The target is a polymerase nucleotidyl transferase domain-containing protein from Verrucomicrobiota.

Target sequence: MPIPALDEHGLLPAGVHDCTLEEVRLRFGRFQGSDVRGRLFARLAELLSELMRSELVASVVVDGSFVTAKPSPNDVDLLIVLKADHDWTADLGAFDYGLVSSTRMRRRFGFDVLVAEDGSRLYQRFVKFFSGNRENPTAAKGVLRIRL

Starting nanobody, numbered sequentially along its chain: QVQLQESGGGLVQAGGSLRLSCAASGHTFDIGGMGWFRQAPGKEREFVGAITLSLGFPSYADSVKDRFTISRDNAKNTVYLEMNNLKPEDTAVYYCAARDFFFVYPELPKPYAYWGQGTQVTVSS

Modelled complex:
Amino acid sequence: MPIPALDEHGLLPAGVHDCTLEEVRLRFGRFQGSDVRGRLFARLAELLSELMRSELVASVVVDGSFVTAKPSPNDVDLLIVLKADHDWTADLGAFDYGLVSSTRMRRRFGFDVLVAEDGSRLYQRFVKFFSGNRENPTAAKGVLRIRL
Amino acid sequence: QVQLQESGGGLVQAGGSLRLSCAASGHTFDIGGMGWFRQAPGKEREFVGAITLSLGFPSYADSVKDRFTISRDNAKNTVYLEMNNLKPEDTAVYYCAARDFFFVYPELPKPYAYWGQGTQVTVSS
């Protein structure tokens, strides 16, 4: 279903909102008066294409100023959610470091990246971290999730 | 190459506090997360906690999460471990470690590519 309307503070309402990449493009990919969002969206689309081809990633949670009403957002913050049916503990050296390396993601795309296994305690903690409202700590804000 | 140097260890009475520091030098753009492990005599090395450098997200072992706090100062390439309400079972050599940031299983030592030499913390009863 479509991405919900932003609240009076320019933030998504609380919750994890499932959406498509096209819905992200339509809502956040272009604001009048700046090309910043177009450039950020193009990089996000490129990254998601790579993650989809890997077949190791279940979804991506999207946060940061990109998913707000901010006219010229500074960043896209991502949580890469790994498929739970792969044994991530048995062969950490076999990970495709390019998919989950925060330093490589920052160099290639300029994104801050967290990584967690789907359904894990760490996933829950990272979603809570992204959902925090720093100006009102008792209120939560929403984030987007794109299933791959 | 990244070099890690711990400091701040020492002898402290039970119930007391210490603050450990870990300064990173060299190619620090190659690391995205730093953590603390500890090893008591005759025991396996155990995870204490870790922090992401860019986002500042901390993780802790259950045994310490209400007493220890990890923080960072990116301008100094330094991570801190503030240890409060120390107990004799906290006695160990504390090691700083760093990794290219896969925050999948921060408690596993193998993904940490860089390690300090360790600093002794001794908590007397």
């Amino acid at each position: 279903m479509p991405i919900p309307a932003l609240d009076e503070h320019g933030l998504l309402p609380a919750g994890v909102h499932d959406c498509t990449l096209e819905e992200v493009r339509l809502r956040f990919g272009r604001f009048q008066g700046s090309d910043v969002r177009g450039r950020l969206f193009a990089r996000l689309a490129e990254l998601l294409s790579e993650l989809m081809r890997s077949e190791l990633v279940a979804s991506v949670v999207v946060d940061g100023s990109f998913v707000t009403a901010k006219p010229s957002p500074n960043d896209v913050d991502l949580l890469i959610v790994l498929k739970a049916d792969h044994d991530w503990t048995a062969d950490l050296g076999a990970f495709d470091y390019g998919l989950v390396s925060s330093t490589r993601m920052r160099r290639r795309f300029g994104f801050d990246v967290l990584v967690a296994e789907d359904g894990s305690r760490l996933y829950q903690r990272f979603v809570k971290f992204f959902s925090g409202n720093r100006e009102n700590p008792t209120a939560a804000k929403g984030v987007l999730r794109i299933r791959l | 190459q990244v070099q890690l140097q711990e400091s701040g260890g020492g002898l402290v009475q039970a119930g007391g506090s210490l603050r450990l520091s870990c300064a990173a030098s060299g190619h620090t753009f190659d690391i995205g997360g730093m953590g603390w492990f500890r090893q008591a005599p005759g025991k396996e090395r155990e995870f204490v906690g870790a922090i992401t450098l860019s986002l500042g997200f901390p993780s802790y072992a259950d045994s310490v999460k209400d007493r220890f706090t990890i923080s960072r100062d990116n301008a100094k390439n330094t991570v801190y471990l503030e240890m409060n309400n120390l107990k004799p079972e906290d006695t160990a050599v504390y090691y700083c470690a760093a990794r290219d940031f896969f925050f999948v299983y921060p408690e596993l030592p193998k993904p940490y590519a860089y390690w300090g030499q360790g600093t002794q913390v001794t908590v007397s009863s």

Every structure and binding outcome here is a prediction from a modelled interface, not a measurement.

Step 1 is F57R/P106L. The binder's Phe57, in CDR2, rests against target Arg125, Phe126 and Phe129, while its Pro106, in CDR3, only grazes target Leu122. Computed for F57R/P106L: weaker binding than the starting design, which remains the current lead. No reliable pose emerges. Arginine probably suits an aromatic patch beside another arginine poorly, though losing proline may also loosen CDR3.

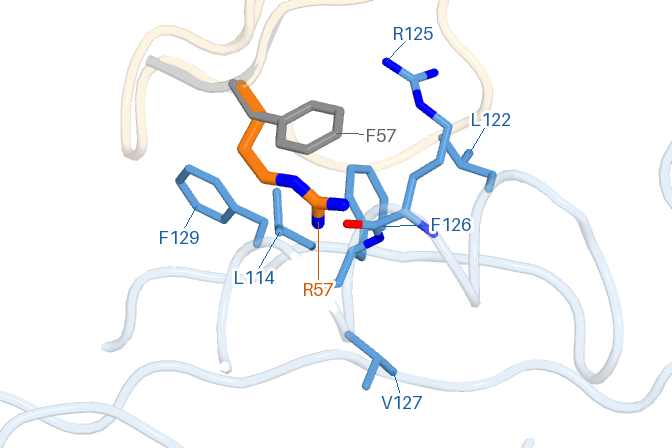
F57R, overlaid on the earlier pose near target Arg125, Phe126 and Phe129, with the old side chain gray, the new one orange and target residues blue. Only one of the repeated predictions is pictured each time, with dashes for its possible hydrogen bonds; the description keeps to bonds found in a majority of the models.

Step 2 is F101T/P111K, both in CDR3. Phe101 hardly reaches target Val100 and Ser102, and Pro111 lies against target Leu92. Applied to this binder, the pair is predicted to be highly beneficial, and the variant becomes the current lead. Thr101 fits against target Tyr97 and Val100, while Lys111 hydrogen-bonds to the backbone of target Trp88 and Ala90 and leans on Thr89. Binder Phe29 also gains contact with target Arg106. A compact side chain at 101 and a long hydrogen-bond donor at 111 plausibly seat the loop better, but their shares cannot be separated.

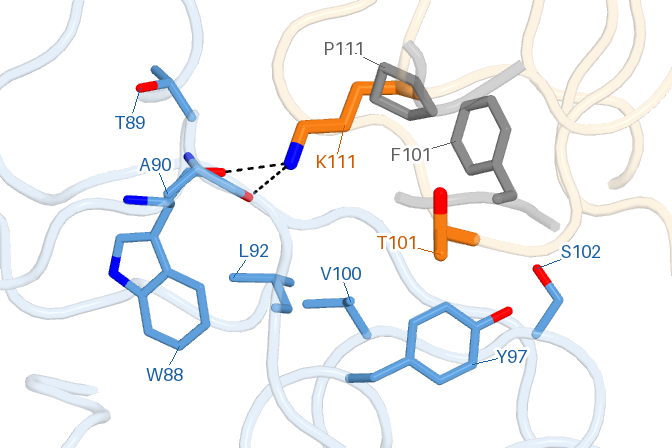
F101T/P111K with target Trp88, Thr89, Ala90, Tyr97 and Val100.

Step 3 is F102E/F103Y, in CDR3. The binder's Phe102 sits among target Ser101, Ser102, Met105, Val113 and Val115 and makes a backbone hydrogen bond with Val100. Binder Phe103 touches target Phe126. Introducing the pair decreases predicted affinity, so it is dropped. Tyr103 keeps the ring contact. Glu102 forms a salt bridge with target Arg106 but leaves the methionine and valines, and binder Phe29 loses Arg106. The new charge pair seems a poor trade for that nonpolar packing.

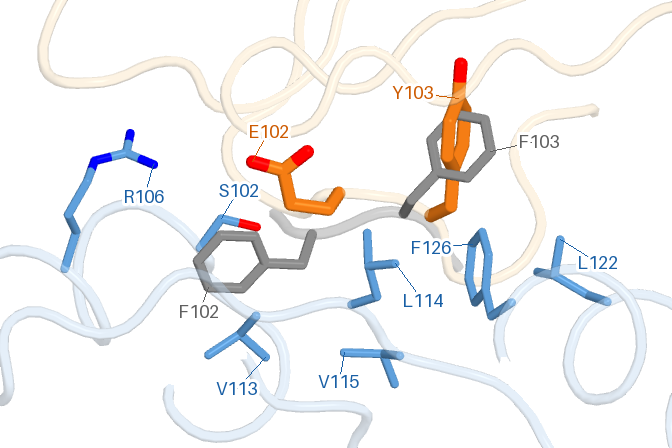
F102E/F103Y with target Ser102, Arg106, Val113, Val115 and Phe126.

Step 4 is L53R/F102E. Leu53, in CDR2, has no stable target contact, and Phe102 fills the pocket around target Met105, Val113 and Val115. Where these mutations are made, predicted affinity is roughly preserved, and the current lead stays. Arg53 lies against target Arg106 despite their like charges, while Glu102 touches only target Ser102. The added contact at 53 may offset the vacated pocket.

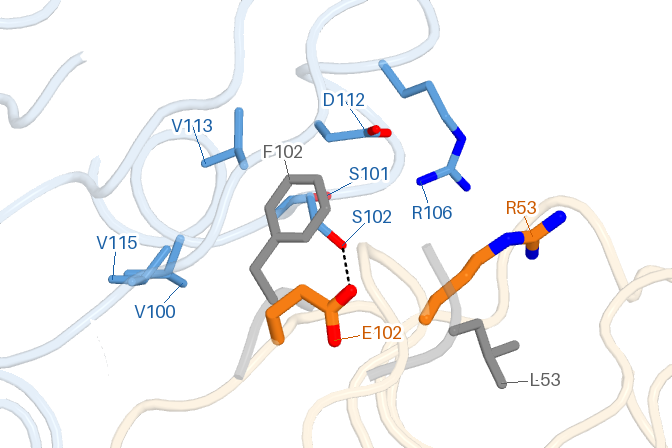
L53R/F102E with target Ser102, Arg106, Asp112 and Val113.

Step 5 is F102N/Y105N. Phe102 occupies the same pocket, and CDR3's Tyr105 lies on target Trp88, Thr89 and Glu117, hydrogen-bonding to the glutamate. Computed for this pair: weaker binding, and it is set aside. Asn102 hydrogen-bonds to the backbone of target Val113 and touches Leu114, but Asn105 only brushes Trp88 and Thr89. Asparagine likely offers too little surface to replace the rings.

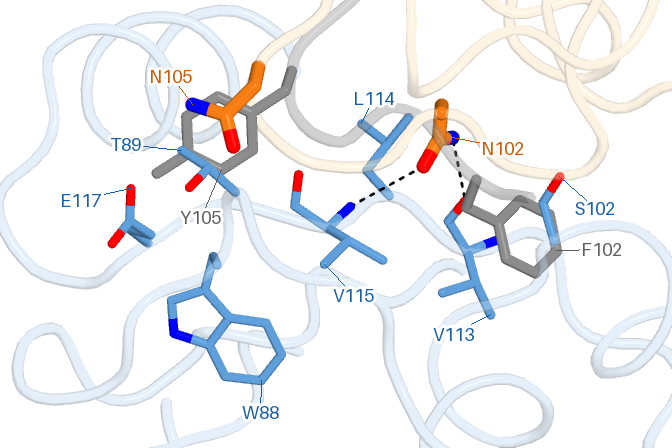
F102N/Y105N with target Trp88, Thr89, Val113, Leu114 and Glu117.

Step 6 is G32Y/T101L. Gly32, in CDR1, hydrogen-bonds through its backbone to target Ser102, and Thr101 touches target Tyr97 and Val100. Applied to the current lead, the pair is predicted to be strongly detrimental and is discarded. The complex cannot be modelled with confidence. Both mutations add bulk close to the same target helix, so crowding is a plausible cause.

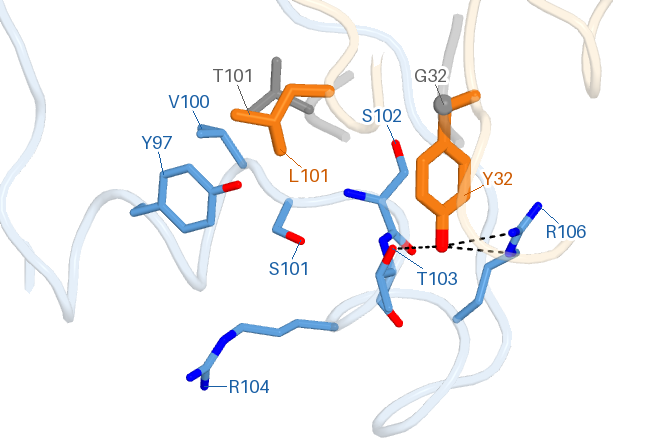
G32Y/T101L with target Tyr97, Val100, Ser102 and Thr103.

Step 7 is T101V/L108S. Thr101 contacts target Tyr97 and Val100, and Leu108, also in CDR3, contacts target Thr89. Introducing these mutations lowers predicted affinity, so neither is kept. Val101 holds Val100 but loses Tyr97, Ser108 makes no lasting contact, and binder Phe29 releases target Arg106. Valine has nearly threonine's shape, so the missing hydroxyl may matter, as may the shorter reach at 108.

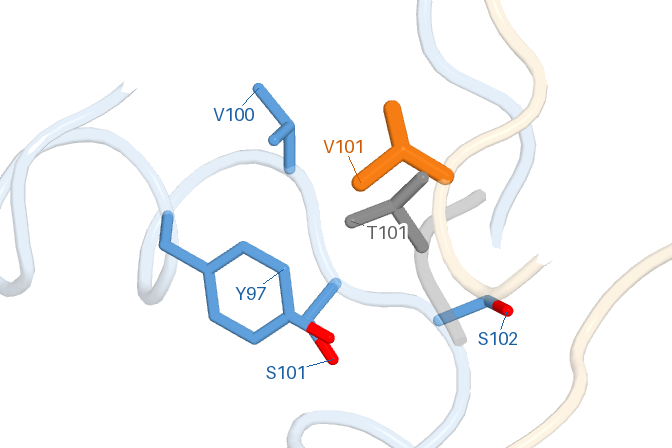
T101V with target Tyr97, Val100, Ser101 and Ser102.

Step 8 is F57G/F102L. Phe57 covers target Arg125, Phe126 and Phe129, and Phe102 sits against target Met105, Val113 and Val115. Where both are replaced, predicted affinity falls steeply, and the current lead stands. No dependable pose is found. Glycine removes one side chain outright and leucine cannot copy the other's flat ring, probably weakening both anchors at once.

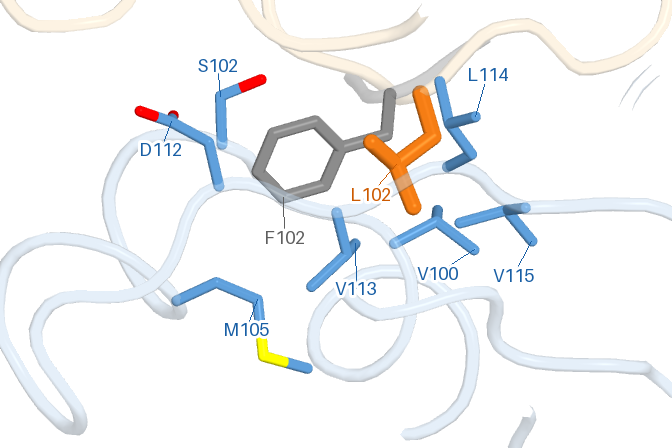
F102L, overlaid on the earlier pose, with target Val100, Met105, Val113 and Val115.

Step 9 is F29Y/G32P, in CDR1. Phe29 lies against target Arg106 and hydrogen-bonds to it through the backbone, while Gly32's backbone bonds to target Ser102. Computed for this pair: much weaker binding, so it is dropped. The pose is uncertain. Proline lacks an amide hydrogen and restricts the backbone, which could distort CDR1, though the tyrosine hydroxyl may contribute.

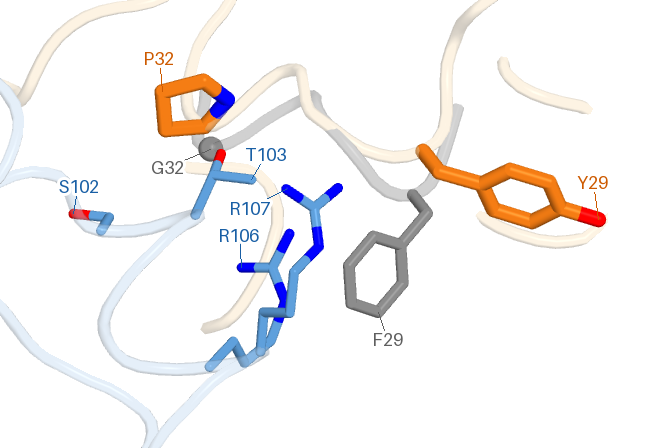
F29Y/G32P with target Ser102, Thr103, Arg106 and Arg107.

Step 10 is D30G/L53R. CDR1's Asp30 now only skims target Ser102, Thr103 and Arg106, and Leu53 still has no stable partner. Applied to this binder, the pair is predicted to be highly beneficial, and it joins F101T/P111K in the current lead. Gly30 makes a backbone hydrogen bond to target Ser102. Arg53 again lies against target Arg106 but now forms a salt bridge with Asp112, whose negative charge may ease the repulsion between the arginines. Binder Ser54 gains target Val113 and Leu114, and Phe29 gains Arg107. Glycine may let the loops settle closer, since Arg53 lacked this bridge in step 4, but that variant also carried Glu102.

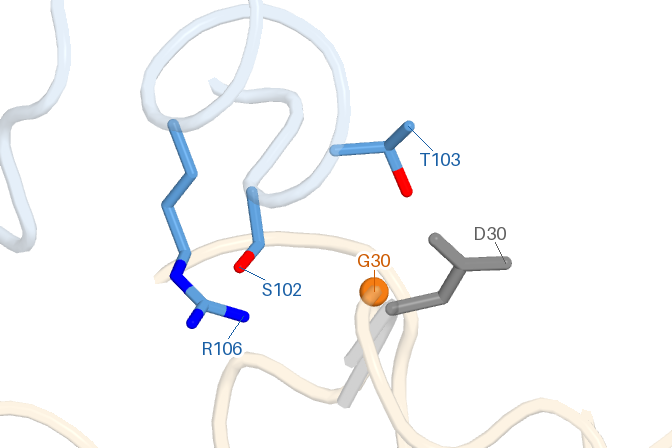
D30G with target Ser102, Thr103 and Arg106.

Step 11 is L55D/F102L. Leu55, in CDR2, touches target Asp77, Phe129 and Phe130, and Phe102 remains in its pocket by target Met105. Introducing the pair greatly decreases predicted affinity, and it is rejected. No trustworthy pose results. Aspartate would put a negative charge beside target Asp77 and against aromatic rings, a likely mismatch, but F102L may share the blame.

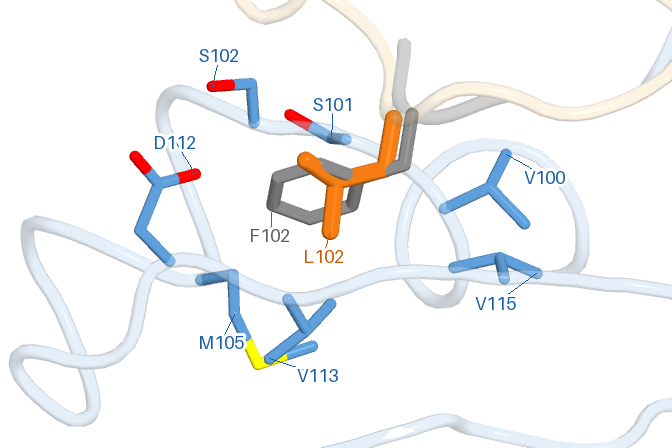
F102L, overlaid on the earlier pose, with target Ser102, Met105, Val113 and Val115.

Step 12 is L55I/L108Q. Leu55 contacts target Asp77, Phe129 and Phe130, and Leu108 contacts target Thr89. Where these mutations are made, predicted affinity drops sharply, so the current lead is unchanged. Ile55 keeps both phenylalanines but exchanges target Asp77 for Leu114, and Gln108 finds no steady partner. The binder also loses Arg53's salt bridge and Gly30's hydrogen bond. Isoleucine branches nearer the backbone and may shift CDR2, although the loss at 108 could matter too.

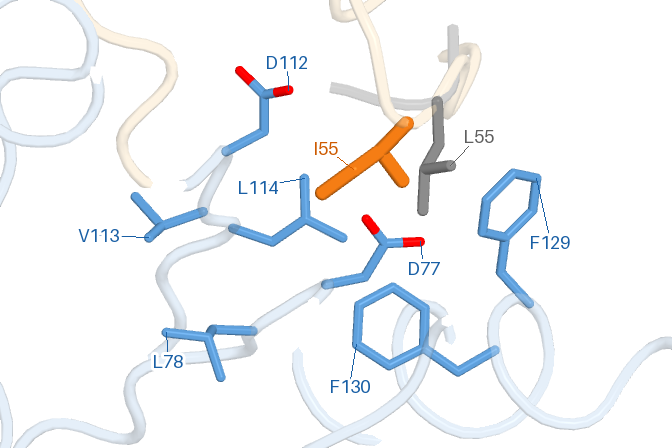
L55I with target Asp77, Leu114, Phe129 and Phe130.

Step 13 is P58A/F102V. CDR2's Pro58 hydrogen-bonds through its backbone to target Arg125, and Phe102 reaches from target Val100 to Met105, Val113 and Val115. Computed for this pair: weaker binding, and it is not kept. Ala58 preserves the backbone bond. Val102 retains the target's valines but loses Ser101 and Met105, and binder Arg53 lets go of target Asp112. Valine appears too small to fill the pocket.

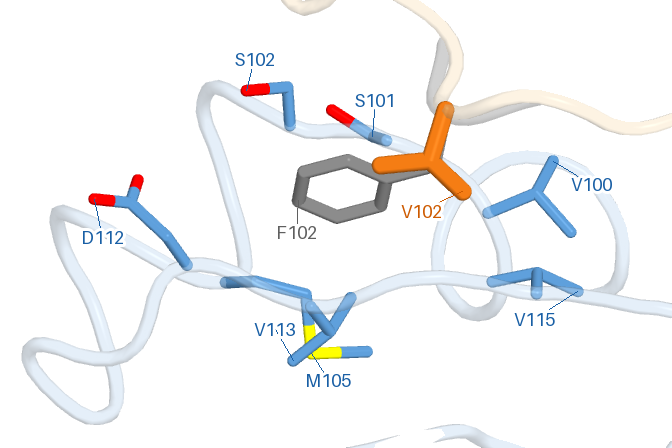
F102V with target Val100, Met105, Val113 and Val115.

Step 14 is G30N/R53A. Gly30's backbone bonds to target Ser102, and Arg53 contacts target Arg106 and Asp112. Applied to the current lead, the pair is predicted to be strongly detrimental and is discarded. Asn30's backbone bonds to target Thr103 instead, Ala53 has no stable contact, and binder Ser54 loses target Val113 and Leu114. This undoes much of what step 10 added, supporting the value of that pair without separating its members.

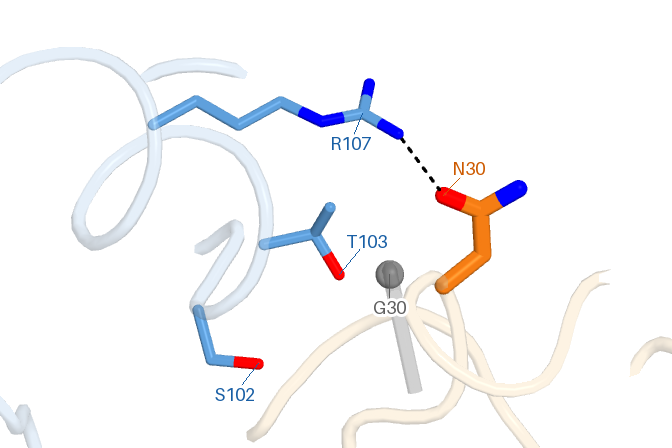
G30N with target Ser102, Thr103 and Arg107.

Step 15 is G30R/F102M. Gly30 bonds to target Ser102, and Phe102 fills the neighbouring pocket. Introducing these mutations reduces predicted affinity, so the current lead stays. Arg30 merely grazes target Thr103 and Arg106. Met102 keeps the valines and the backbone bond but misses target Ser101 and Met105, and binder Arg53's salt bridge disappears. Methionine seems an incomplete substitute for the ring, and arginine may be unwelcome beside this positively charged helix.

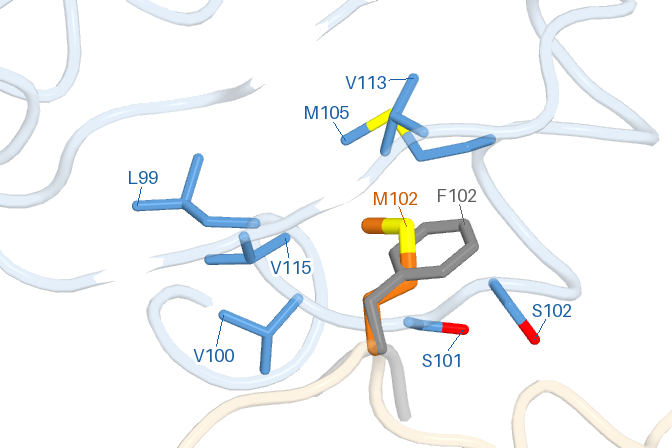
F102M with target Val100, Ser101, Met105, Val113 and Val115.

Step 16 is S59G/Y105R. Ser59, by the end of CDR2, lightly touches target Leu122 and Arg125, while Tyr105 lies on target Trp88 and Thr89 and hydrogen-bonds to Glu117. Where this pair is introduced, predicted affinity falls heavily, and it is dropped. The model gives no reliable pose. Arginine could in principle pair with Glu117, so the tyrosine's shape may matter more than charge, though glycine could also loosen CDR2.

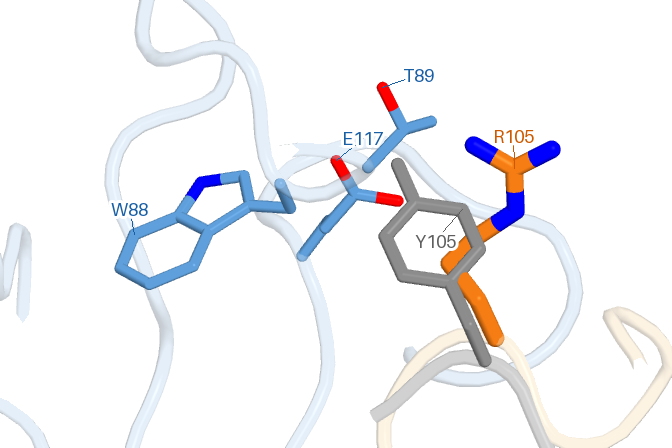
Y105R with target Trp88, Thr89 and Glu117.

Step 17 is F29L/L108V. Phe29 spreads over target Thr103, Arg106 and Arg107, with a backbone bond to Arg106, and Leu108 touches target Thr89. Computed for this pair: much weaker binding, so neither mutation is kept. Leu29 retains only the backbone bond, Val108 has no steady contact, and binder Arg53 loses target Arg106 and Asp112. An aromatic face probably suits the arginines better than leucine does, and valine may be too short at 108.

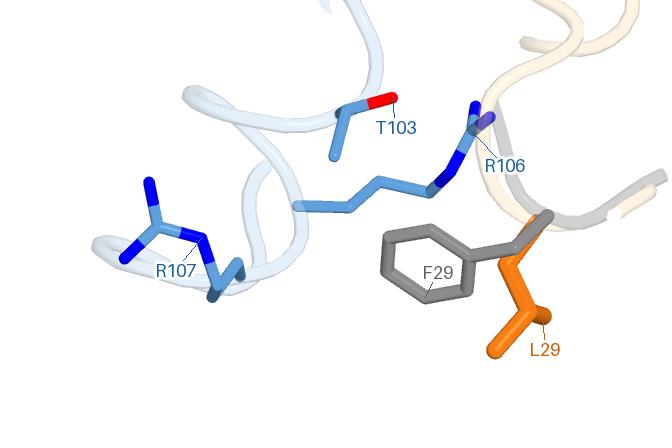
F29L with target Thr103, Arg106 and Arg107.

Step 18 is G32H/S59H. In the current lead, Gly32 only brushes target Ser102, and Ser59 only brushes target Leu122 and Arg125. Applied here, the pair is predicted to be strongly detrimental and is rejected. His32 presses against target Ser102 and His59 hydrogen-bonds to target Arg125, yet binder Arg53 loses Asp112 and Ser54 loses Val113. The new local contacts do not explain the drop, but the added bulk may displace the binder.

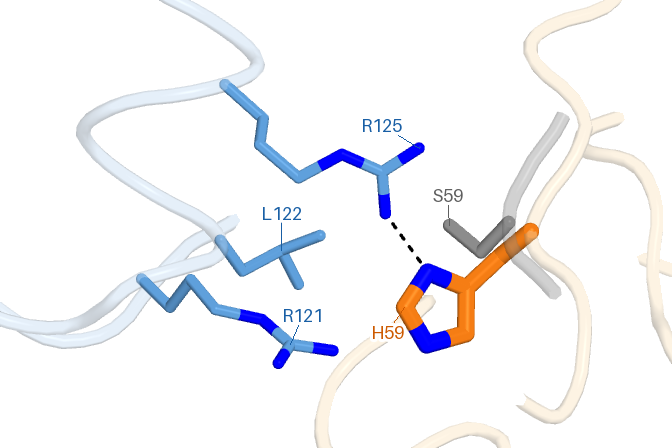
S59H with target Arg121, Leu122 and Arg125.

The best design is the one from step 10, carrying D30G/L53R/F101T/P111K. It has a confidently modelled interface and is predicted to bind far better than the start.

Final sequence: QVQLQESGGGLVQAGGSLRLSCAASGHTFGIGGMGWFRQAPGKEREFVGAITRSLGFPSYADSVKDRFTISRDNAKNTVYLEMNNLKPEDTAVYYCAARDTFFVYPELPKKYAYWGQGTQVTVSS

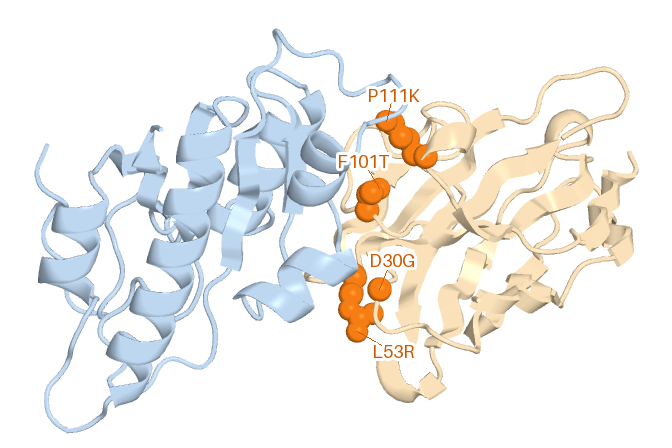
The whole final complex, with the target pale blue, the binder pale orange and the side chains that differ from the start as orange spheres.

Because every step pairs two mutations, preferences at single positions are inferences. The predictions favor aromatic anchors on the binder: Phe102 in the target's Val100, Met105, Val113 and Val115 pocket, Phe57 on target Arg125, Phe126 and Phe129, Tyr105 by target Trp88 and Glu117, and Phe29 across target Arg106 and Arg107. They favor leucine at binder position 55, against target Phe129 and Phe130, and at 108, where it reaches target Thr89.

Around these anchors, they favor small residues near target Val100 and Ser102, namely the binder's Gly30, Gly32 and Thr101. Long, positively charged side chains suit positions where a partner is in reach: Arg53 for target Asp112, and Lys111 for the backbone of target Trp88 and Ala90. The predictions argue against shrinking or charging the anchors, adding bulk or proline at 32, and disturbing the salt bridge between binder Arg53 and target Asp112, which is missing from every later variant with a usable pose.